Biochemist: A methionine juts from a helix at this site on the nucleoside diphosphate kinase regulator from Tistrella. The target reads: MNNESLQHAPAIPAQPPPVMLGESDYDRLSALADMAAVEPGSAVAFLAAELDRATIVADDELPGDVVAMHRRLAYRADDGAEHQAMLVFPRQADIAANRVSILTPVGAALIGLRTGASIAWRDRMGRERHLTVTAVG

Our 87-residue minibinder starts as: MSRRFRSKEEEADYYLKLLAERIRRFPRMSPEEKERVVEESIRVIERYAKHSPKIDALIDAFLALDDPHKFYIAEKLEEALERARRR

Co-folded model of the target and the binder:
């Protein structure tokens, strides 16, 4: 069942895609989410929700087409722009090198998604936007 | 605190949870209290850097704060972590 009272038109399903994480990423991200201050609507809050629903596998069992920390990926926003990124921890962030912090709305939304998956996220203005993973690796 | 722990990792987890509570209140602390939290964070890093993979999350938690000194604090903690893991 979708997030029913707020579901988009039938062409955009409300069901979020599966999230899969390797054990190492899960442990490190969980520790971060447990320690950070959590404000409603923040990237930390979103990340915590994604971790709560994730399927956890051994690191060597994580498929290569799943978004993971320190893997290269490409994604498309609903404005048609395509972006290159690597999800990193906050102290490693560098926009000029396409290293995107996990504690941004985009980073928290994309972690653990498979190529082809789409997810909704909220921009800084509070508007719902969609992101699609177009490539991993 | 006079707790007995079964492992260094369990011990680290305990102190990391205590620090997490203080970090959540960090923006409202006096400058003196903030300094004490940073000093304790350094001690936790020095003591547990080789025993807990969660130590990295401590530095990242400071970077999640809306505090004007967060990058300076993170740099100090990063230096402590690097030293502790090299030894």
């Amino acid at each position: 069942m979708n997030n029913e009272s707020l579901q988009h038109a039938p062409a955009i399903p409300a069901q979020p895609p599966p999230v899969m994480l390797g054990e190492s990423d899960y442990d490190r991200l969980s520790a971060l989410a447990d320690m950070a201050a959590v404000e409603p609507g923040s990237a930390v809050a979103f990340l915590a929700a994604e971790l709560d629903r994730a399927t956890i596998v051994a690191d060597d069992e994580l498929p290569g087409d799943v978004v993971a920390m320190h893997r290269r990926l490409a994604y498309r926003a609903d404005d048609g722009a395509e972006h290159q990124a690597m999800l990193v921890f906050p102290r490693q962030a560098d926009i000029a090198a396409n290293r995107v912090s996990i504690l941004t709305p985009v980073g928290a939304a994309l972690i653990g998604l498979r190529t082809g998956a789409s997810i909704a996220w909220r921009d800084r203005m509070g508007r719902e936007r969609h992101l699609t993973v177009t490539a991993v690796g | 605190m006079s707790r007995r722990f079964r492992s260094k990792e369990e011990e680290a987890d305990y102190y990391l949870k205590l620090l997490a509570e203080r970090i959540r209140r960090f923006p409202r602390m006096s400058p003196e209290e903030k300094e004490r939290v940073v000093e304790e964070s350094i001690r936790v890093i020095e003591r547990y850097a080789k025993h807990s993979p969660k130590i990295d999350a401590l530095i990242d938690a400071f970077l999640a704060l809306d505090d004007p000194h967060k990058f300076y604090i993170a740099e100090k903690l990063e230096e402590a972590l690097e030293r502790a893991r090299r030894r």

Structural biologist: That is target M35, which meets binder helices 1 and 3. Nearby, target R28 and R91 pair with acidic binder side chains. Every structure and binding effect here comes from computation, not experiment. Each candidate is made from, and compared with, the incumbent, the best design so far.

Biochemist: Is R24K worth pursuing for binding?

Structural biologist: Yes, it is predicted to bind better and becomes the incumbent. Lysine keeps arginine's hydrogen bond to the target's D34 backbone and adds packing against M35, A36 and A37. Its slimmer tip may fit more closely.

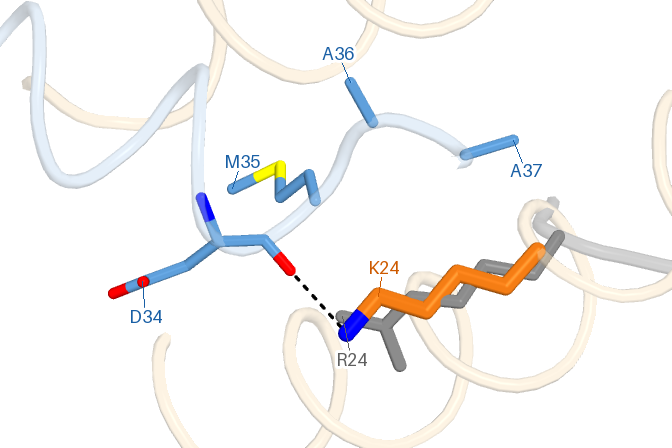
R24K beside target D34, M35, A36 and A37, with the old side chain gray, the new one orange and the target blue. The close-ups each come from a single predicted structure, whose polar contacts are dashed; the text follows the consensus of the predictions, so the two can differ.

Biochemist: If I introduce A57D, what happens to binding?

Structural biologist: Predicted binding falls sharply. Alanine nestles against target A31, L32 and M35; with aspartate, no reliable pose emerges. Burying a charge there is probably costly.

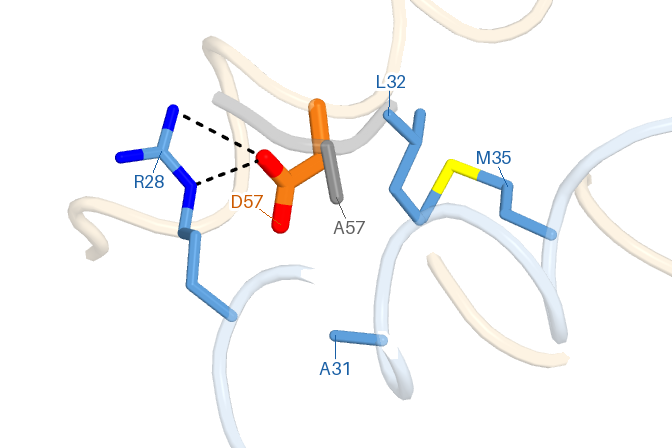
A57D with target R28, A31, L32 and M35.

Biochemist: Is D56M/A64I a stronger binder?

Structural biologist: No, it is predicted to be far weaker, with no dependable placement. Methionine cannot keep binder D56's salt bridge to target R91, and isoleucine may crowd target A36, V44 and L103, which alanine only grazes.

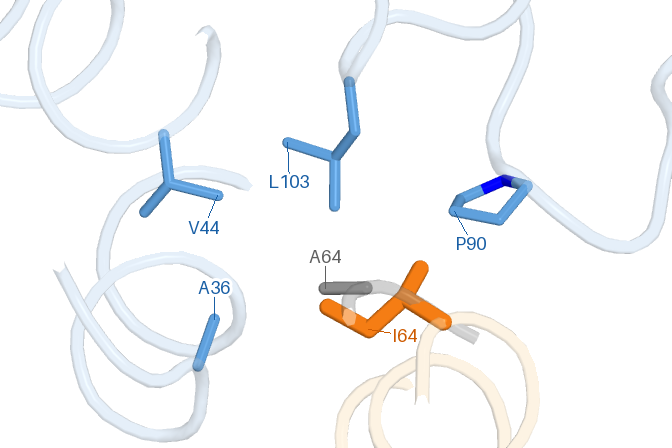
A64I with target A36, V44, P90 and L103.

Biochemist: Would I regret ordering D60E?

Structural biologist: Probably; modelled binding worsens. Glutamate keeps aspartate's contacts with target L32, P90 and R91, but binder K54, D56 and A57 lose packing. The extra length may nudge helix 3.

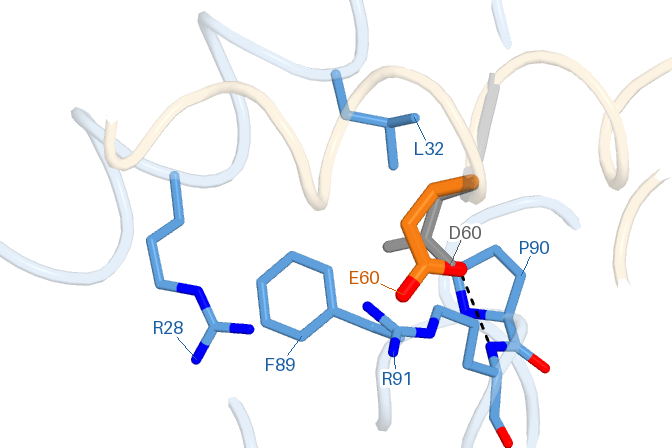
D60E with target R28, L32, F89, P90 and R91.

Biochemist: Is K24F/E78W affinity-enhancing, affinity-reducing or neutral?

Structural biologist: Strongly affinity-reducing in the prediction, which finds no convincing pose. The edits remove the lysine that bonds to target D34 and the glutamate paired with target R91; either loss could matter.

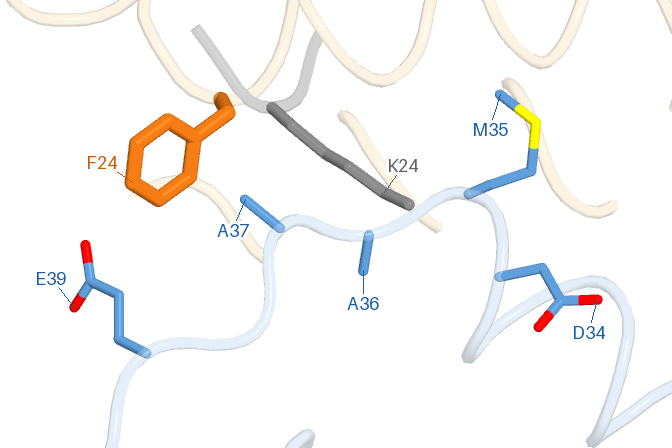
K24F with target D34, M35, A36, A37 and E39.

Biochemist: Is D56W/D60E worth pursuing?

Structural biologist: No, expected binding is far worse, and the pose is uncertain. D60E alone costs less, suggesting that tryptophan adds harm, perhaps by forfeiting the salt bridge to target R91.

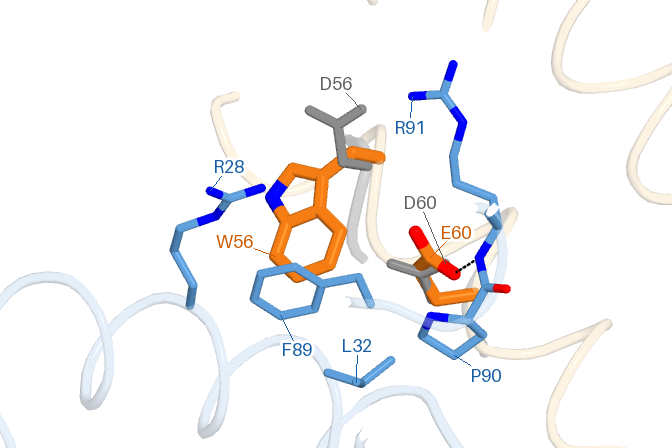
D56W/D60E with target R28, L32, F89, P90 and R91.

Biochemist: What happens to binding with P53K/D66N?

Structural biologist: It is predicted to increase, so both edits join R24K in the incumbent. Neither loop position steadily touches the target before or after, and binder K24 and D60 actually lose contacts. The interface doesn't explain this gain.

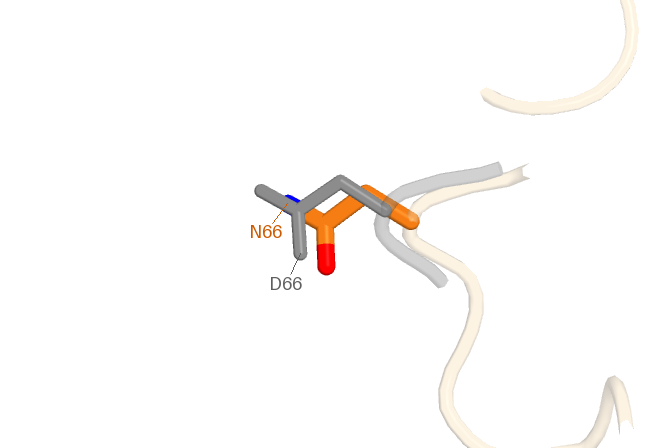
D66N, with no target residue close enough to draw.

Biochemist: Does I23W/A57F make a stronger binder?

Structural biologist: No, a weaker one, as modelled. Binder position 23 loses its faint touch on target M35. Phenylalanine keeps target A31 and L32 and reaches R28 and F89, but leaves M35. Despite gains elsewhere, binder K24 loses its bond to target D34, and binder D56 its salt bridge, suggesting a shifted fit.

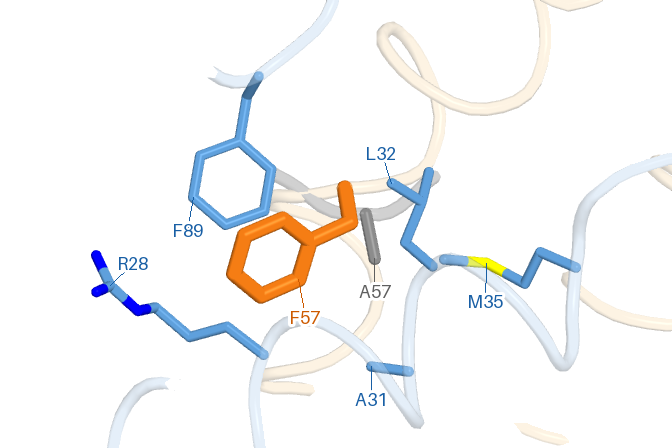
A57F with target R28, A31, L32, M35 and F89.

Biochemist: Is A57E/E78I an order I'd regret?

Structural biologist: Probably; computed binding is much worse, without a trustworthy pose. A charge replaces the alanine facing target A31, L32 and M35, while isoleucine cannot form a salt bridge with target R91. Both plausibly hurt.

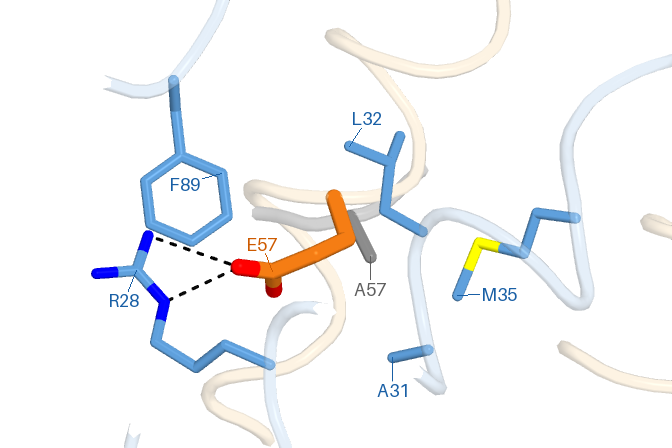
A57E with target R28, A31, L32, M35 and F89.

Biochemist: How would you categorise L58R/I59A?

Structural biologist: As strongly affinity-reducing by prediction, with no settled placement. Binder L58 brushes target M35, and binder I59 rests against target R91. Charging the first and shortening the second probably sacrifices nonpolar packing.

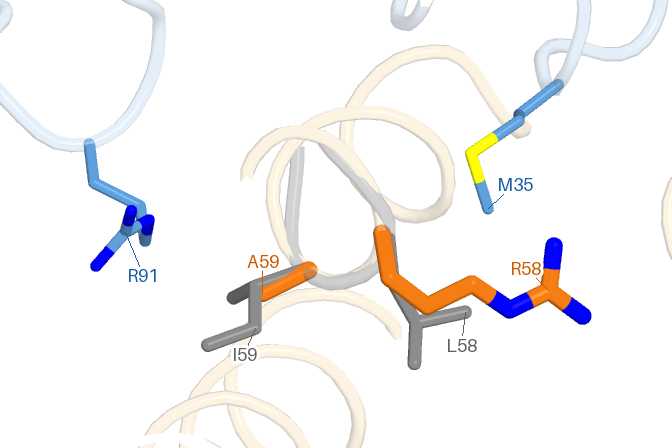
L58R/I59A with target M35 and R91.

Biochemist: Is A20L/I59H worth following up?

Structural biologist: No, it is predicted to bind far worse and cannot be placed reliably. Leucine may be too large where alanine meets target M35, and histidine may cover target R91 less well than isoleucine does.

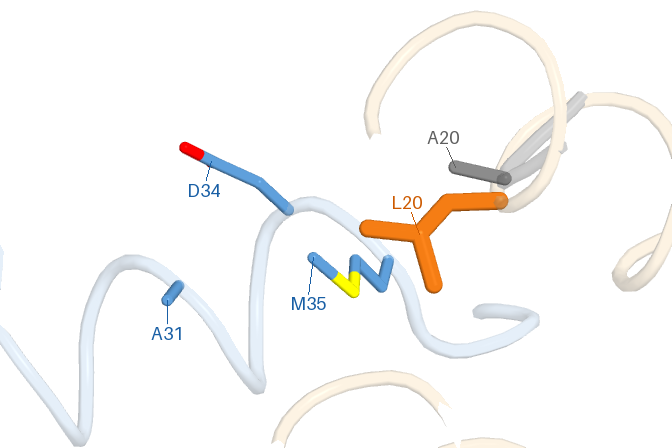
A20L, laid onto the earlier design's pose, with target A31, D34 and M35.

Biochemist: Suppose I introduce A57W/A61M. What happens?

Structural biologist: Modelled binding drops steeply. Tryptophan gains target R28 but loses L32 and M35, while methionine keeps target M35 but loses A36. Binder L16 and D60 also lose packing, so the added bulk may prop the surfaces apart.

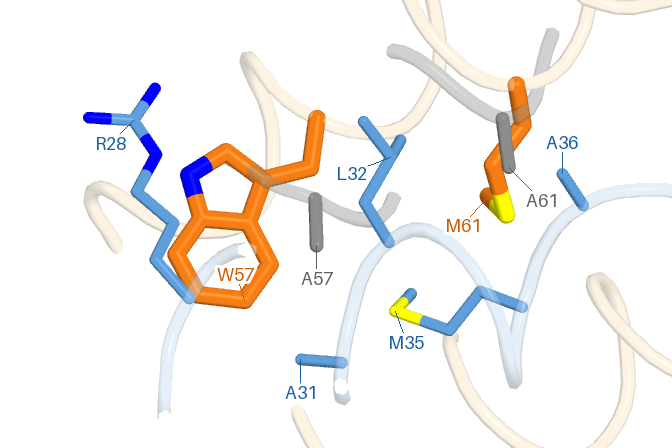
A57W/A61M with target R28, A31, L32, M35 and A36.

Biochemist: Is R47E/L58F a stronger binder?

Structural biologist: Yes, far stronger in the prediction, and both edits enter the incumbent. Phenylalanine packs against target M35, which leucine only skims. Binder K54 also reaches M35, and binder D56 gains a backbone hydrogen bond to target R91, though some packing elsewhere goes. Binder position 47 makes no steady contact either way, so the ring is the likelier cause, but neither edit is tested alone.

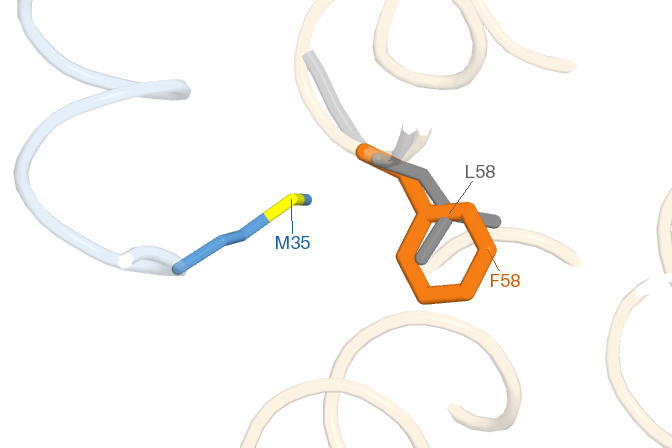
L58F with target M35.

Biochemist: Would I regret ordering L63D/N66W?

Structural biologist: Probably; expected binding is much worse. Leucine lies against target P90 and R91, whereas aspartate keeps only R91, and binder D56 loses its backbone hydrogen bond. Binder position 66 still has no steady contact, so I suspect the lost nonpolar cover on the proline.

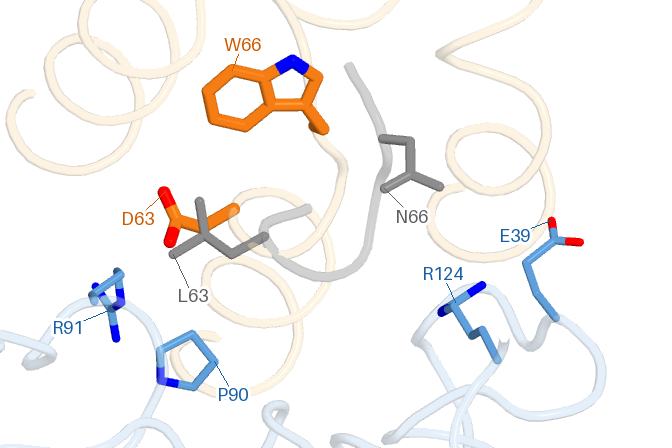
L63D/N66W with target E39, P90, R91 and R124.

Biochemist: Which affinity category fits D56E?

Structural biologist: Affinity-reducing, as computed. Aspartate holds target R91 through a salt bridge, packing and a backbone hydrogen bond. Glutamate switches to target R28, and binder D60 also loses contacts with R91. Length appears to matter even when charge is conserved.

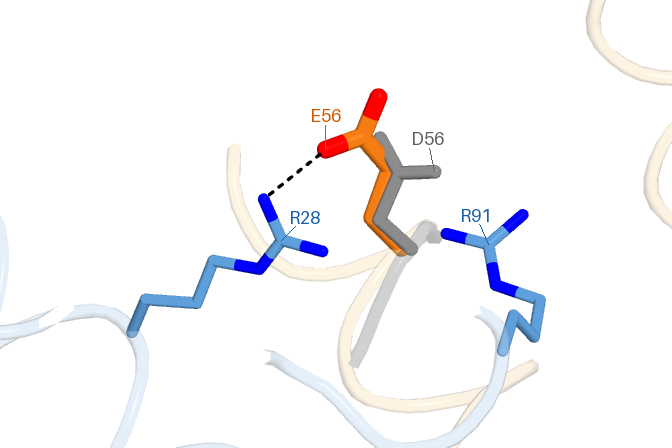
D56E with target R28 and R91.

Biochemist: Is K53P/A57F worth pursuing?

Structural biologist: No, predicted binding is worse. The restored proline, like lysine, makes no steady contact. Phenylalanine adds target R28 and F89 to alanine's contacts, but binder D60 loses its salt bridge to R28, perhaps disturbed by the ring.

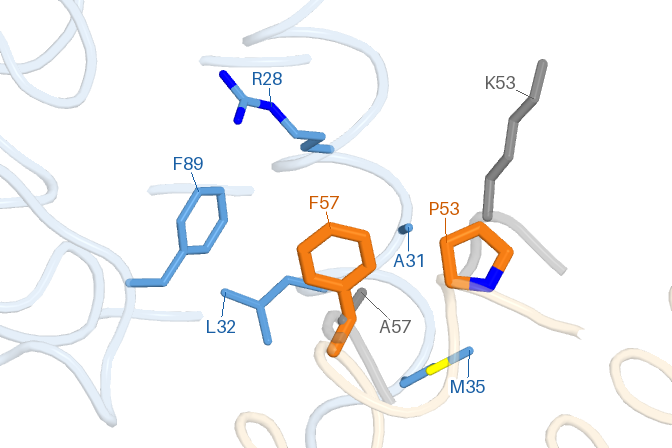
K53P/A57F with target R28, A31, L32, M35 and F89.

Biochemist: What does A20L/A57F do to binding?

Structural biologist: It is predicted to fall greatly, leaving no credible pose. Binder A20 sits against target M35, and binder A57 against target A31 and L32. Enlarging both probably overfills the space along that helix.

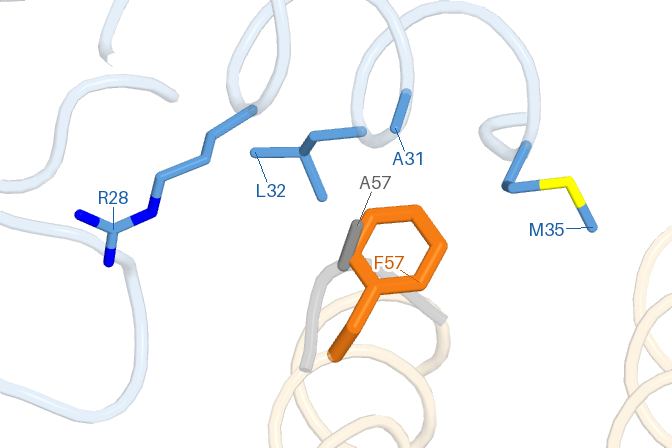
A57F with target R28, A31, L32 and M35.

Biochemist: Which design is best overall?

Structural biologist: The one carrying R24K/R47E/P53K/L58F/D66N. It has a confidently modelled interface and is predicted to bind far better than the start. It reads: MSRRFRSKEEEADYYLKLLAERIKRFPRMSPEEKERVVEESIRVIEEYAKHSKKIDAFIDAFLALNDPHKFYIAEKLEEALERARRR

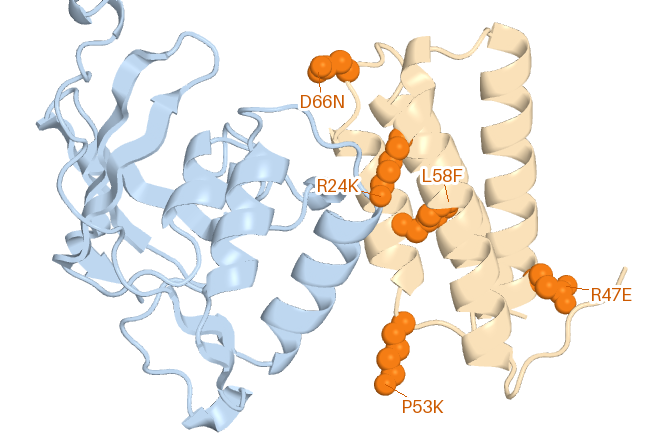
The final complex, with the target pale blue, the binder pale orange and side chains that differ from the start as orange spheres.

Biochemist: So what does this target want from a binder?

Structural biologist: Around target M35 and its neighbours, the predictions favor close nonpolar packing: alanines at binder positions 20, 57 and 61, and phenylalanine at 58. Binder K24 and K54 also lean on that methionine, with K24 bonding to the target's D34 backbone.

Around target R91, they favor acids: binder D56, D60 and E78, with D60 also pairing with target R28. Nonpolar binder I59 and L63 lie along R91, and L63 covers target P90.

They disfavor bulk or charge at binder position 57, larger residues at 20 and 61, charge at 58 or 63, and removing the acids, though those lessons come from paired edits. The single edits give the clearest guidance: prefer lysine to arginine at 24, alanine to aspartate at 57, and aspartate to glutamate at 56 and 60.